Editing a nanobody against an FeS cluster biogenesis protein

The target was an FeS cluster biogenesis domain-containing protein from Saccharibacillus.

Target sequence: MRIQMDDYTESKIKEKIGDRPGSLRLVYDTINCGCNGVVTLQIADKPWETDVPVESDTFEVWTDRQQEQQFDPVMKLEADRDYPSFKLSSDGAVFSRNLRVTDLRE

Starting nanobody, numbered sequentially along the chain rather than by an antibody scheme: ELQLVESGGGLVQAGGSLTVSCAASGFDIFYLGMGWSRQAPGKERELVAYIWVDGTAIYEDTVKGRFTISRDNAKNTLYLQMNSLKPEDTAMYYCARGMSPGEPATYWGQGTQVTVSG

All structures and binding outcomes described here were predicted by computation, and none came from an experiment.

The first variant, V53W/S100A, was predicted to impair binding severely. In the starting nanobody, Val53 of CDR2 lay against the target's Gly22, Ser23 and Glu60, and Ser100 of CDR3 rested on the target's Trp62. After the edits, the nanobody could not be placed on the target with confidence. A bulky indole may not have fitted where valine had, but the paired change left the cause open. The starting design remained the baseline.

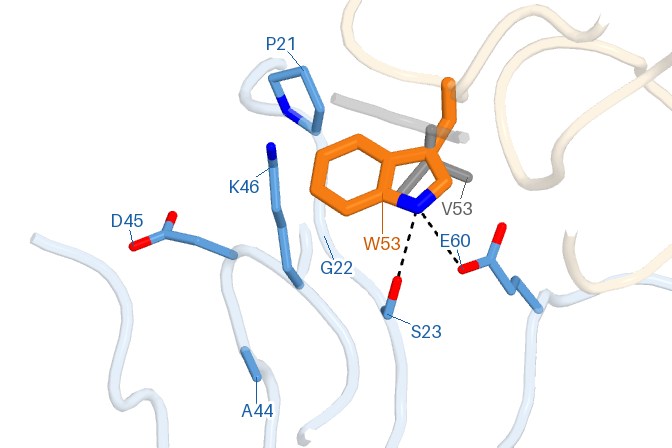
V53W is shown near target Gly22, Ser23 and Glu60, with the old side chain gray, the new one orange and target residues blue. These views use one predicted model apiece and draw its polar contacts as dashes; the text goes by what most predictions agree on, which may be fewer bonds.

Y31A, in CDR1, greatly reduced predicted binding. The nanobody's Tyr31 had packed against Lys14 and Ile17 of a target helix and Phe59 of a target loop, while its backbone formed a hydrogen bond with that of target Glu60. With alanine, no reliable complex emerged. Since alanine has the same backbone groups, the loss probably reflected the missing ring, which had bridged helix and loop. The edit was discarded.

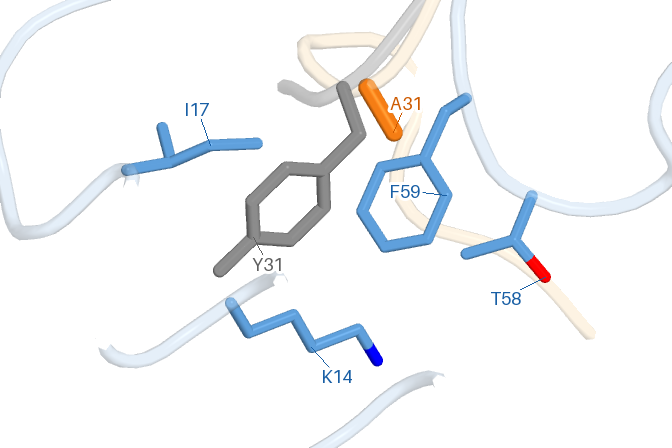
Y31A is overlaid on the baseline pose beside target Lys14, Ile17 and Phe59.

L32F, one position along CDR1, was predicted to improve binding and was adopted into the baseline. Phenylalanine met the same target residues as leucine had, Thr58, Phe59 and Glu60, and its broad, flat ring plausibly covered that loop more fully. The gain came even though the nanobody's Arg97 lost its packing and salt bridge with target Asp57, along with a hydrogen bond to that residue's backbone.

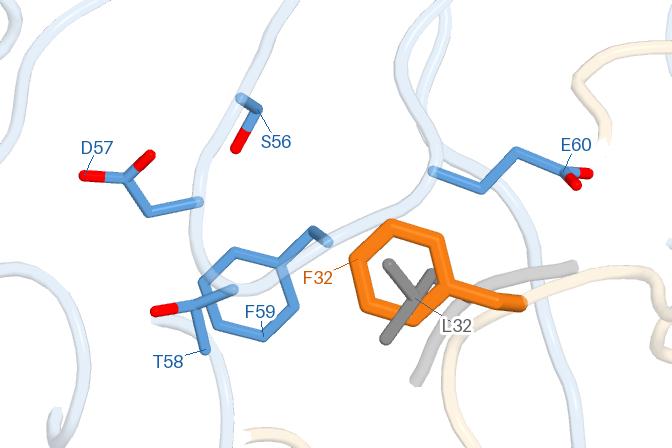
L32F is shown along the target loop from Ser56 to Glu60.

D54N/M99S was predicted to be helpful, and both edits were carried forward. In CDR2, Asp54 had leaned on target Lys46, whereas Asn54 lay against target Asp45. In CDR3, Met99 had only grazed target Pro53, and Ser99 made no lasting contact. The nanobody's Thr56 also lost a hydrogen bond to target Lys46. A neutral amide may have been a better neighbour for the acidic target residue than a carboxylate, although neither edit was tested alone.

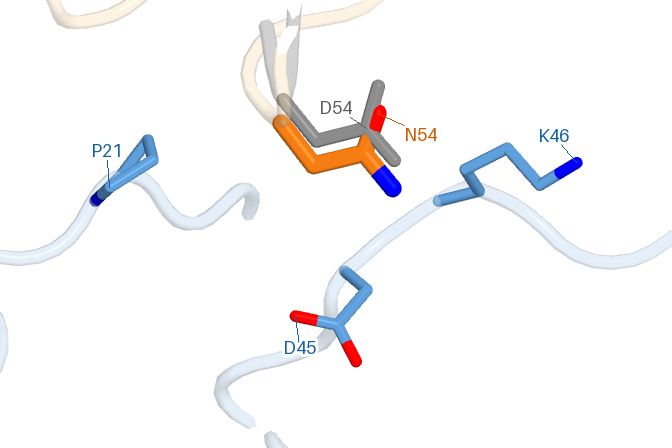
D54N is shown with target Pro21, Asp45 and Lys46.

With Y31W/Y107W, predicted binding fell far below that of the new baseline. Trp31 retained tyrosine's contacts with target Lys14, Ile17 and Phe59 and the backbone hydrogen bond to Glu60, but the nanobody's adjacent Phe30 came away from target Arg20. In CDR3, Trp107 lost the faint contact that Tyr107 had made with target Glu55. The larger ring at position 31 may have disturbed the seating of CDR1, though the two effects could not be separated. Neither edit was kept.

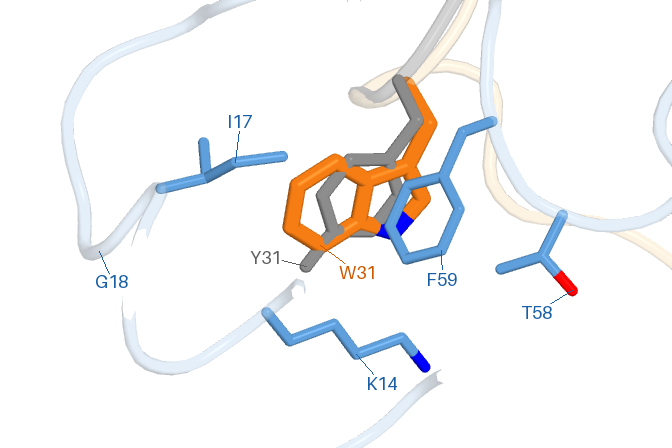
Y31W is shown among target Lys14, Ile17, Gly18 and Phe59.

Y31L was predicted to be very harmful and was set aside. Where the nanobody's Tyr31 had joined target Lys14, Ile17 and Phe59, leucine yielded no trustworthy binding arrangement. Hydrophobic character alone thus seemed insufficient here, perhaps because a branched aliphatic group lacks the reach and flat face of tyrosine.

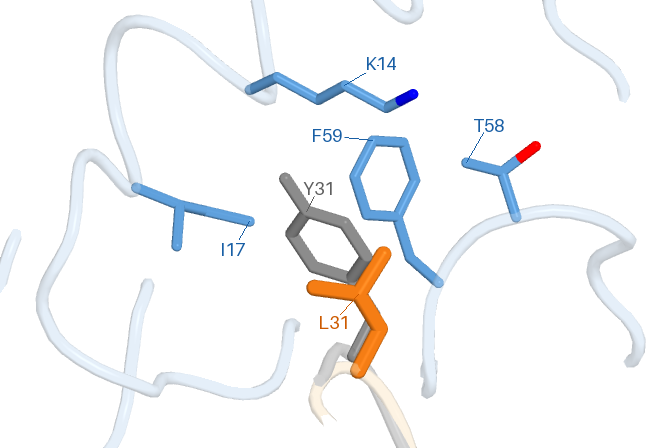
Y31L is overlaid on the baseline pose near target Lys14, Ile17 and Phe59.

The variant F30L/S100T sharply reduced predicted binding and was not retained. Phe30 in CDR1 had covered the target loop residues Asp19, Arg20 and Pro21, but Leu30 held no consistent contact. Thr100 sat more fully on target Trp62 than serine had in the baseline, while the nanobody's Glu103 lost contact with target Pro53. Aromatic rings often pack well on proline and peptide groups, so the loss of phenylalanine was a plausible cause, though this pair did not isolate it.

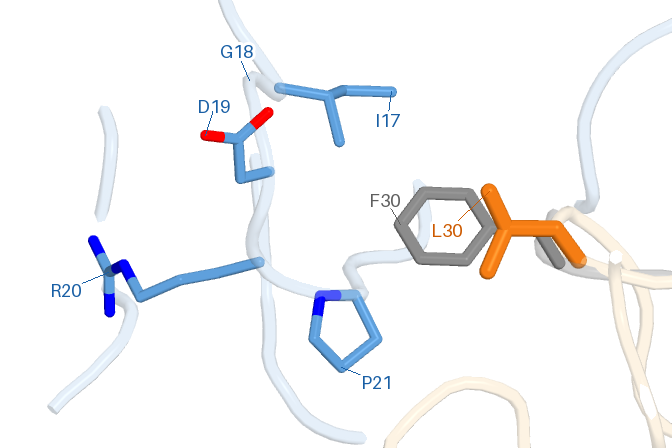
F30L is shown beside target Asp19, Arg20 and Pro21.

G33K, also in CDR1, was predicted to impair binding, so glycine stayed. The backbone hydrogen bond from this position to target Glu60 survived, but lysine gained no salt bridge with that acidic residue. The contacts did not explain the decline. They did illustrate that placing opposite charges near each other does not ensure that they pair.

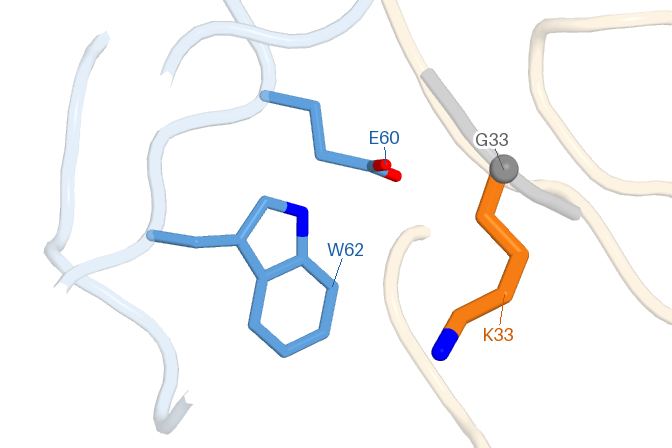
G33K is shown with target Glu60 and Trp62.

Predicted binding was essentially unchanged by E103K, a charge reversal in CDR3. Glu103 had rested against Pro53 in a target strand, and Lys103 lay instead against Trp62, another strand residue of the target. Neither formed a salt bridge, which suggested that one packing contact had replaced another and that charge mattered little. The baseline kept glutamate.

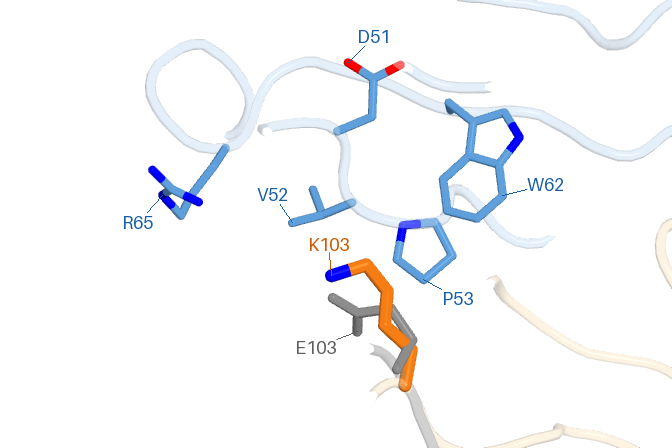
E103K is shown near target Pro53, Trp62 and Arg65.

Y31E/W52L was predicted to be highly harmful. In the baseline, Tyr31 had engaged the target's Lys14, Ile17 and Phe59, and Trp52 of CDR2 had lain over the target's Lys46 and Pro47. With both aromatic side chains gone, the modelled complex was too uncertain to interpret. Any attraction between the new glutamate and target Lys14 apparently failed to compensate, but the damage could not be apportioned. Both edits were dropped.

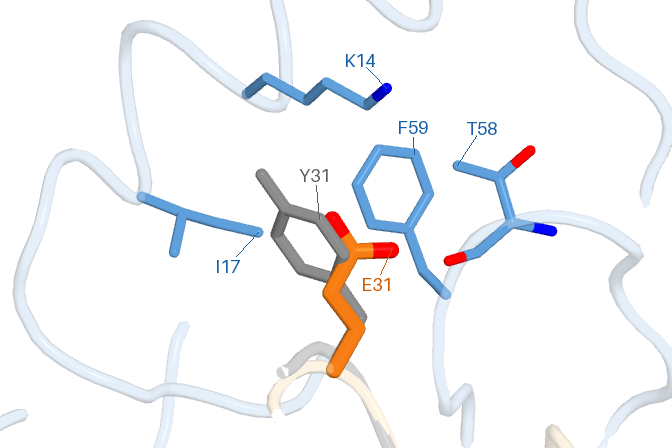
Y31E is overlaid on the baseline pose with target Lys14, Ile17 and Phe59.

For Y31R/N54L, predicted binding was greatly reduced, and the baseline stood. The edits replaced the nanobody's ring between the target helix and Phe59, as well as its amide beside target Asp45, and no dependable placement remained. Arginine would have brought a positive charge near target Lys14, and leucine a nonpolar group near a carboxylate. Either could have contributed.

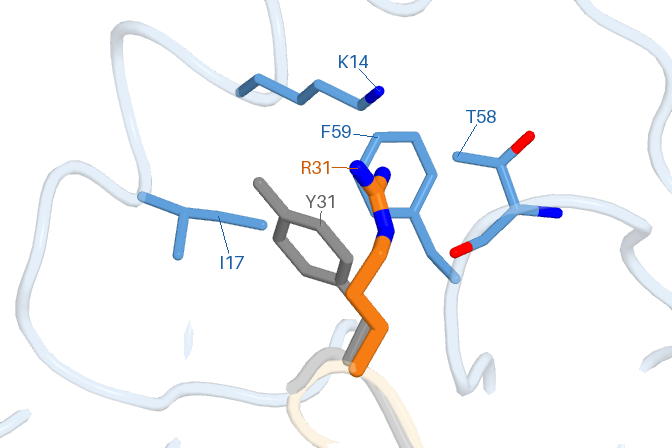
Y31R is overlaid on the baseline pose next to target Lys14, Ile17 and Phe59.

Y31D on its own was predicted to impair binding heavily and was rejected. The nanobody had no well-defined position on the target, so neither tyrosine's former packing nor its backbone hydrogen bond could be traced. Aspartate is short and costly to remove from water, and it probably suited the nonpolar target residues Ile17 and Phe59 poorly, despite the positive Lys14 beside them.

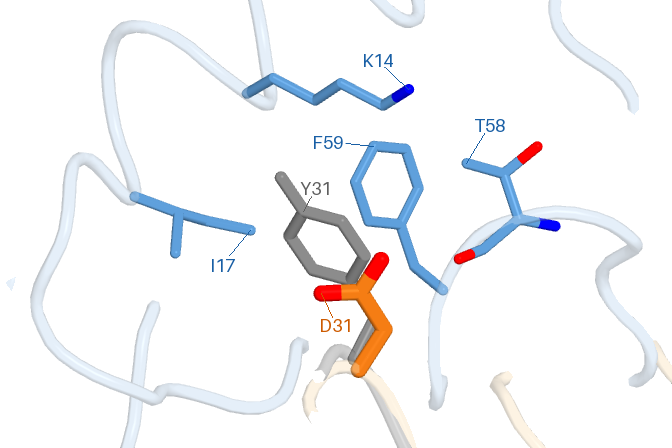
Y31D is overlaid on the baseline pose among target Lys14, Ile17, Thr58 and Phe59.

R97G, at the base of CDR3, was predicted to be harmful, and arginine was retained. In this baseline Arg97 only brushed target Ser56 and Asp57, and glycine made no persistent contact. So small a change in contacts hardly accounted for the outcome. Arginine may have supplied a longer-range attraction to the acidic target loop, or glycine may have left CDR3 too flexible.

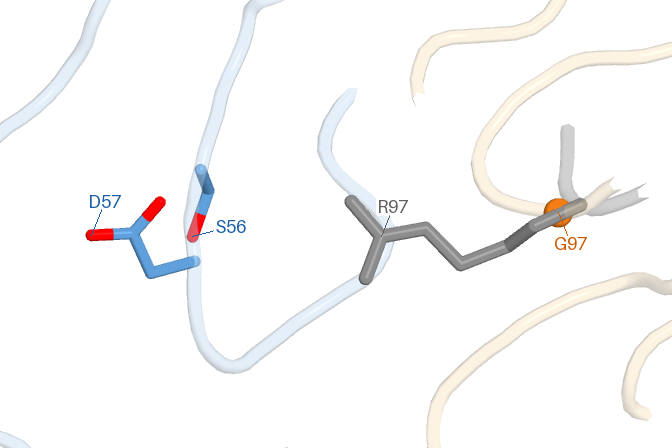
R97G is shown beside target Ser56 and Asp57.

S100T alone was predicted to be harmless, but it brought no gain and was not adopted. Threonine, with its extra methyl group, turned serine's glancing contact with target Trp62 into a fuller one. This neutral result pointed to F30L as the likely source of the large loss in the earlier F30L/S100T variant.

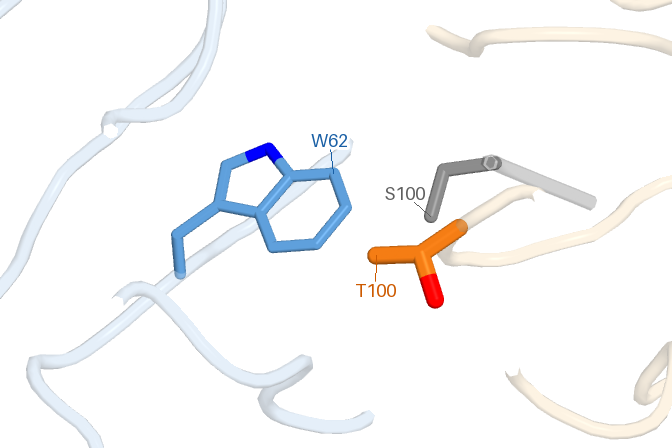
S100T is shown with target Trp62.

V53W as a single edit drastically reduced predicted binding, so valine remained. The nanobody's Val53 had sat against target Gly22, and with tryptophan no credible complex was obtained. Packing against glycine means approaching the main chain closely, which probably left no room for an indole. This edit could by itself have accounted for the outcome of the first variant.

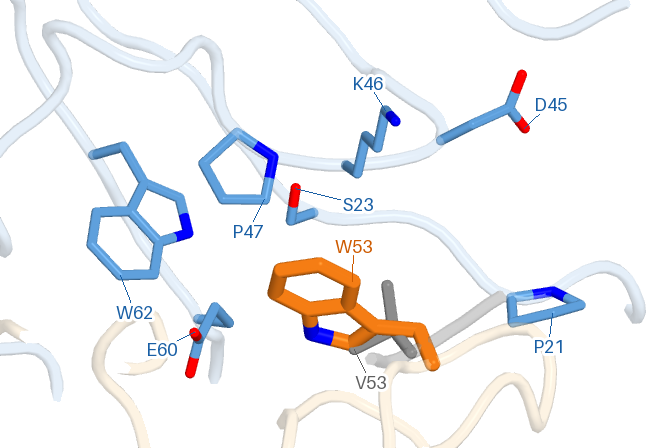
V53W is shown among target Pro21, Ser23, Pro47, Glu60 and Trp62.

T56D, in CDR2, was predicted to improve binding and became part of the baseline. Thr56 had made only marginal contact with target Lys46, whereas Asp56 packed against it and formed a salt bridge. The gain most likely came from this pairing of a carboxylate with a positively charged side chain already within reach on a target loop.

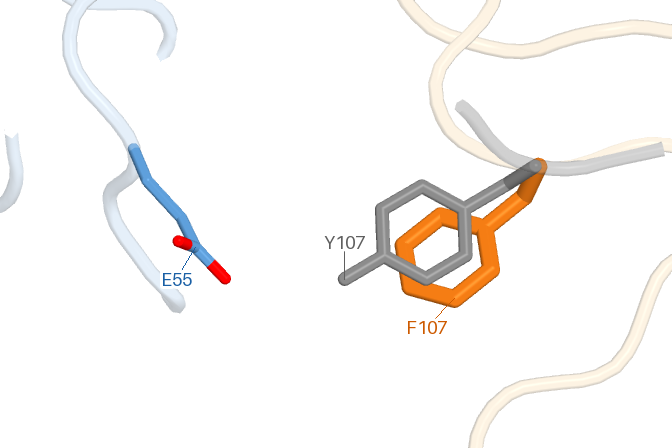
Y107F is shown with target Glu55.



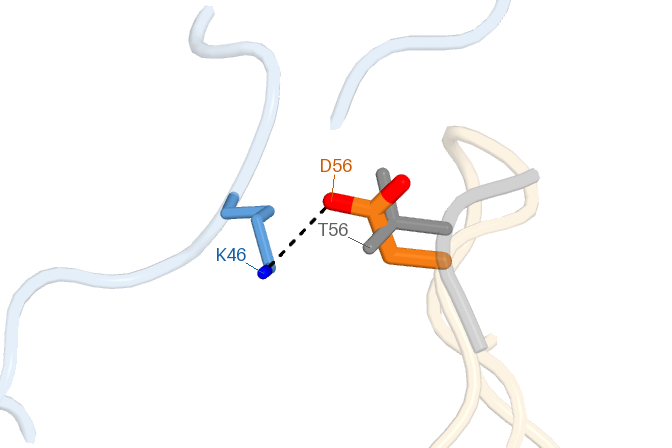
T56D is shown with target Lys46.

Predicted binding was reduced by F30M, and the edit was left out. The nanobody's Phe30 had lain firmly across target Asp19, Arg20 and Pro21, while methionine merely skimmed target Gly18, Asp19 and Pro21. As with leucine, a nonaromatic hydrophobic side chain seemed unable to reproduce the ring's fit against this loop.

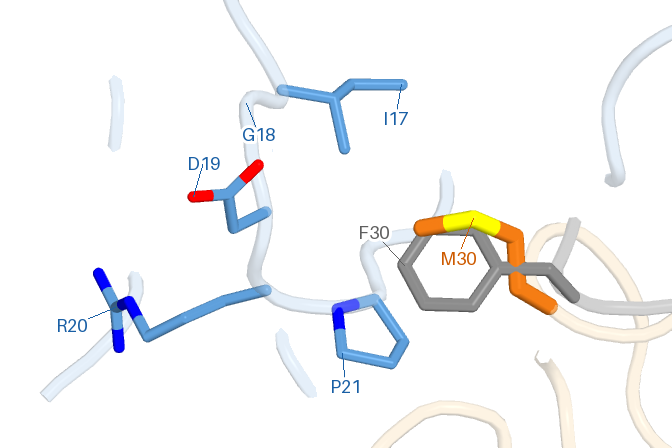
F30M is shown beside target Gly18, Asp19, Arg20 and Pro21.

S100Y left predicted binding about the same, and serine was kept. Tyrosine settled against target Trp62, which the nanobody's Ser100 had scarcely reached. As with threonine, closer contact brought no evident benefit, suggesting that this CDR3 position had room to spare but contributed little.

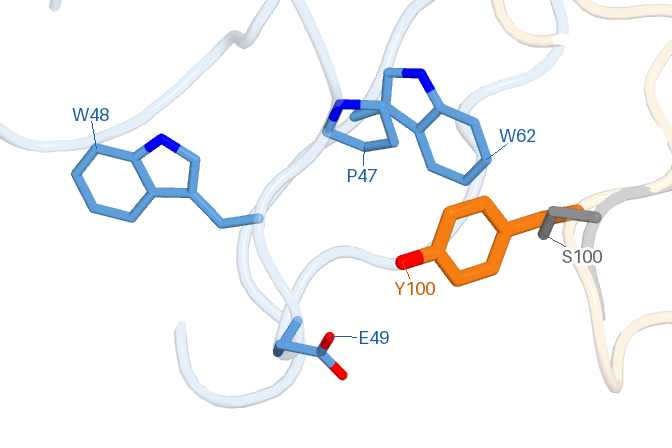
S100Y is shown near target Pro47, Trp48, Glu49 and Trp62.

The variant Y107F, tried after V53W and just before T56D, had also left predicted binding unchanged against the baseline of that time and was not carried forward. Tyr107 of CDR3 had only grazed target Glu55, and phenylalanine made no lasting contact, so the hydroxyl appeared dispensable.

The best design overall was L32F/D54N/T56D/M99S. Its predicted binding was greatly improved over the start, and its interface was modelled with moderate confidence.

Final nanobody: ELQLVESGGGLVQAGGSLTVSCAASGFDIFYFGMGWSRQAPGKERELVAYIWVNGDAIYEDTVKGRFTISRDNAKNTLYLQMNSLKPEDTAMYYCARGSSPGEPATYWGQGTQVTVSG

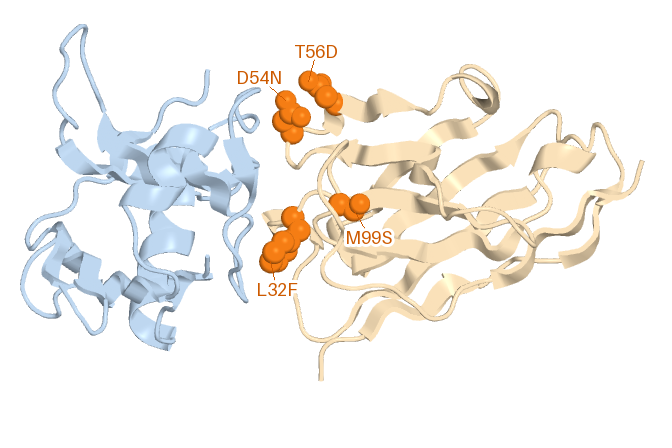
The final complex is shown with the target pale blue, the nanobody pale orange and the side chains that differ from the start as orange spheres.

The predictions favored a binder built around three consecutive aromatic residues in CDR1. Phe30 covered the target loop from Asp19 to Pro21, Tyr31 bridged target Lys14, Ile17 and Phe59, and Phe32 lay along target Thr58 to Glu60. Target Glu60 also made hydrogen bonds with the backbones of the nanobody's Tyr31 and Gly33 and with its Tyr50. Every variant that replaced Tyr31 fared far worse, although only alanine, leucine and aspartate were tested singly.

In CDR2, the predictions favored a compact valine at position 53 against target Gly22 and Ser23, and an aspartate at 56 paired with target Lys46. The best design also placed Trp52 over target Lys46 and Pro47 and a neutral Asn54 beside target Asp45 and Lys46, though their separate contributions were not established. CDR3 was more permissive, with single edits at positions 100, 103 and 107 making little difference.

The changes to avoid, on these predictions, were removing the ring at nanobody position 30, replacing Tyr31, putting lysine at 33 or tryptophan at 53, and cutting Arg97 back to glycine.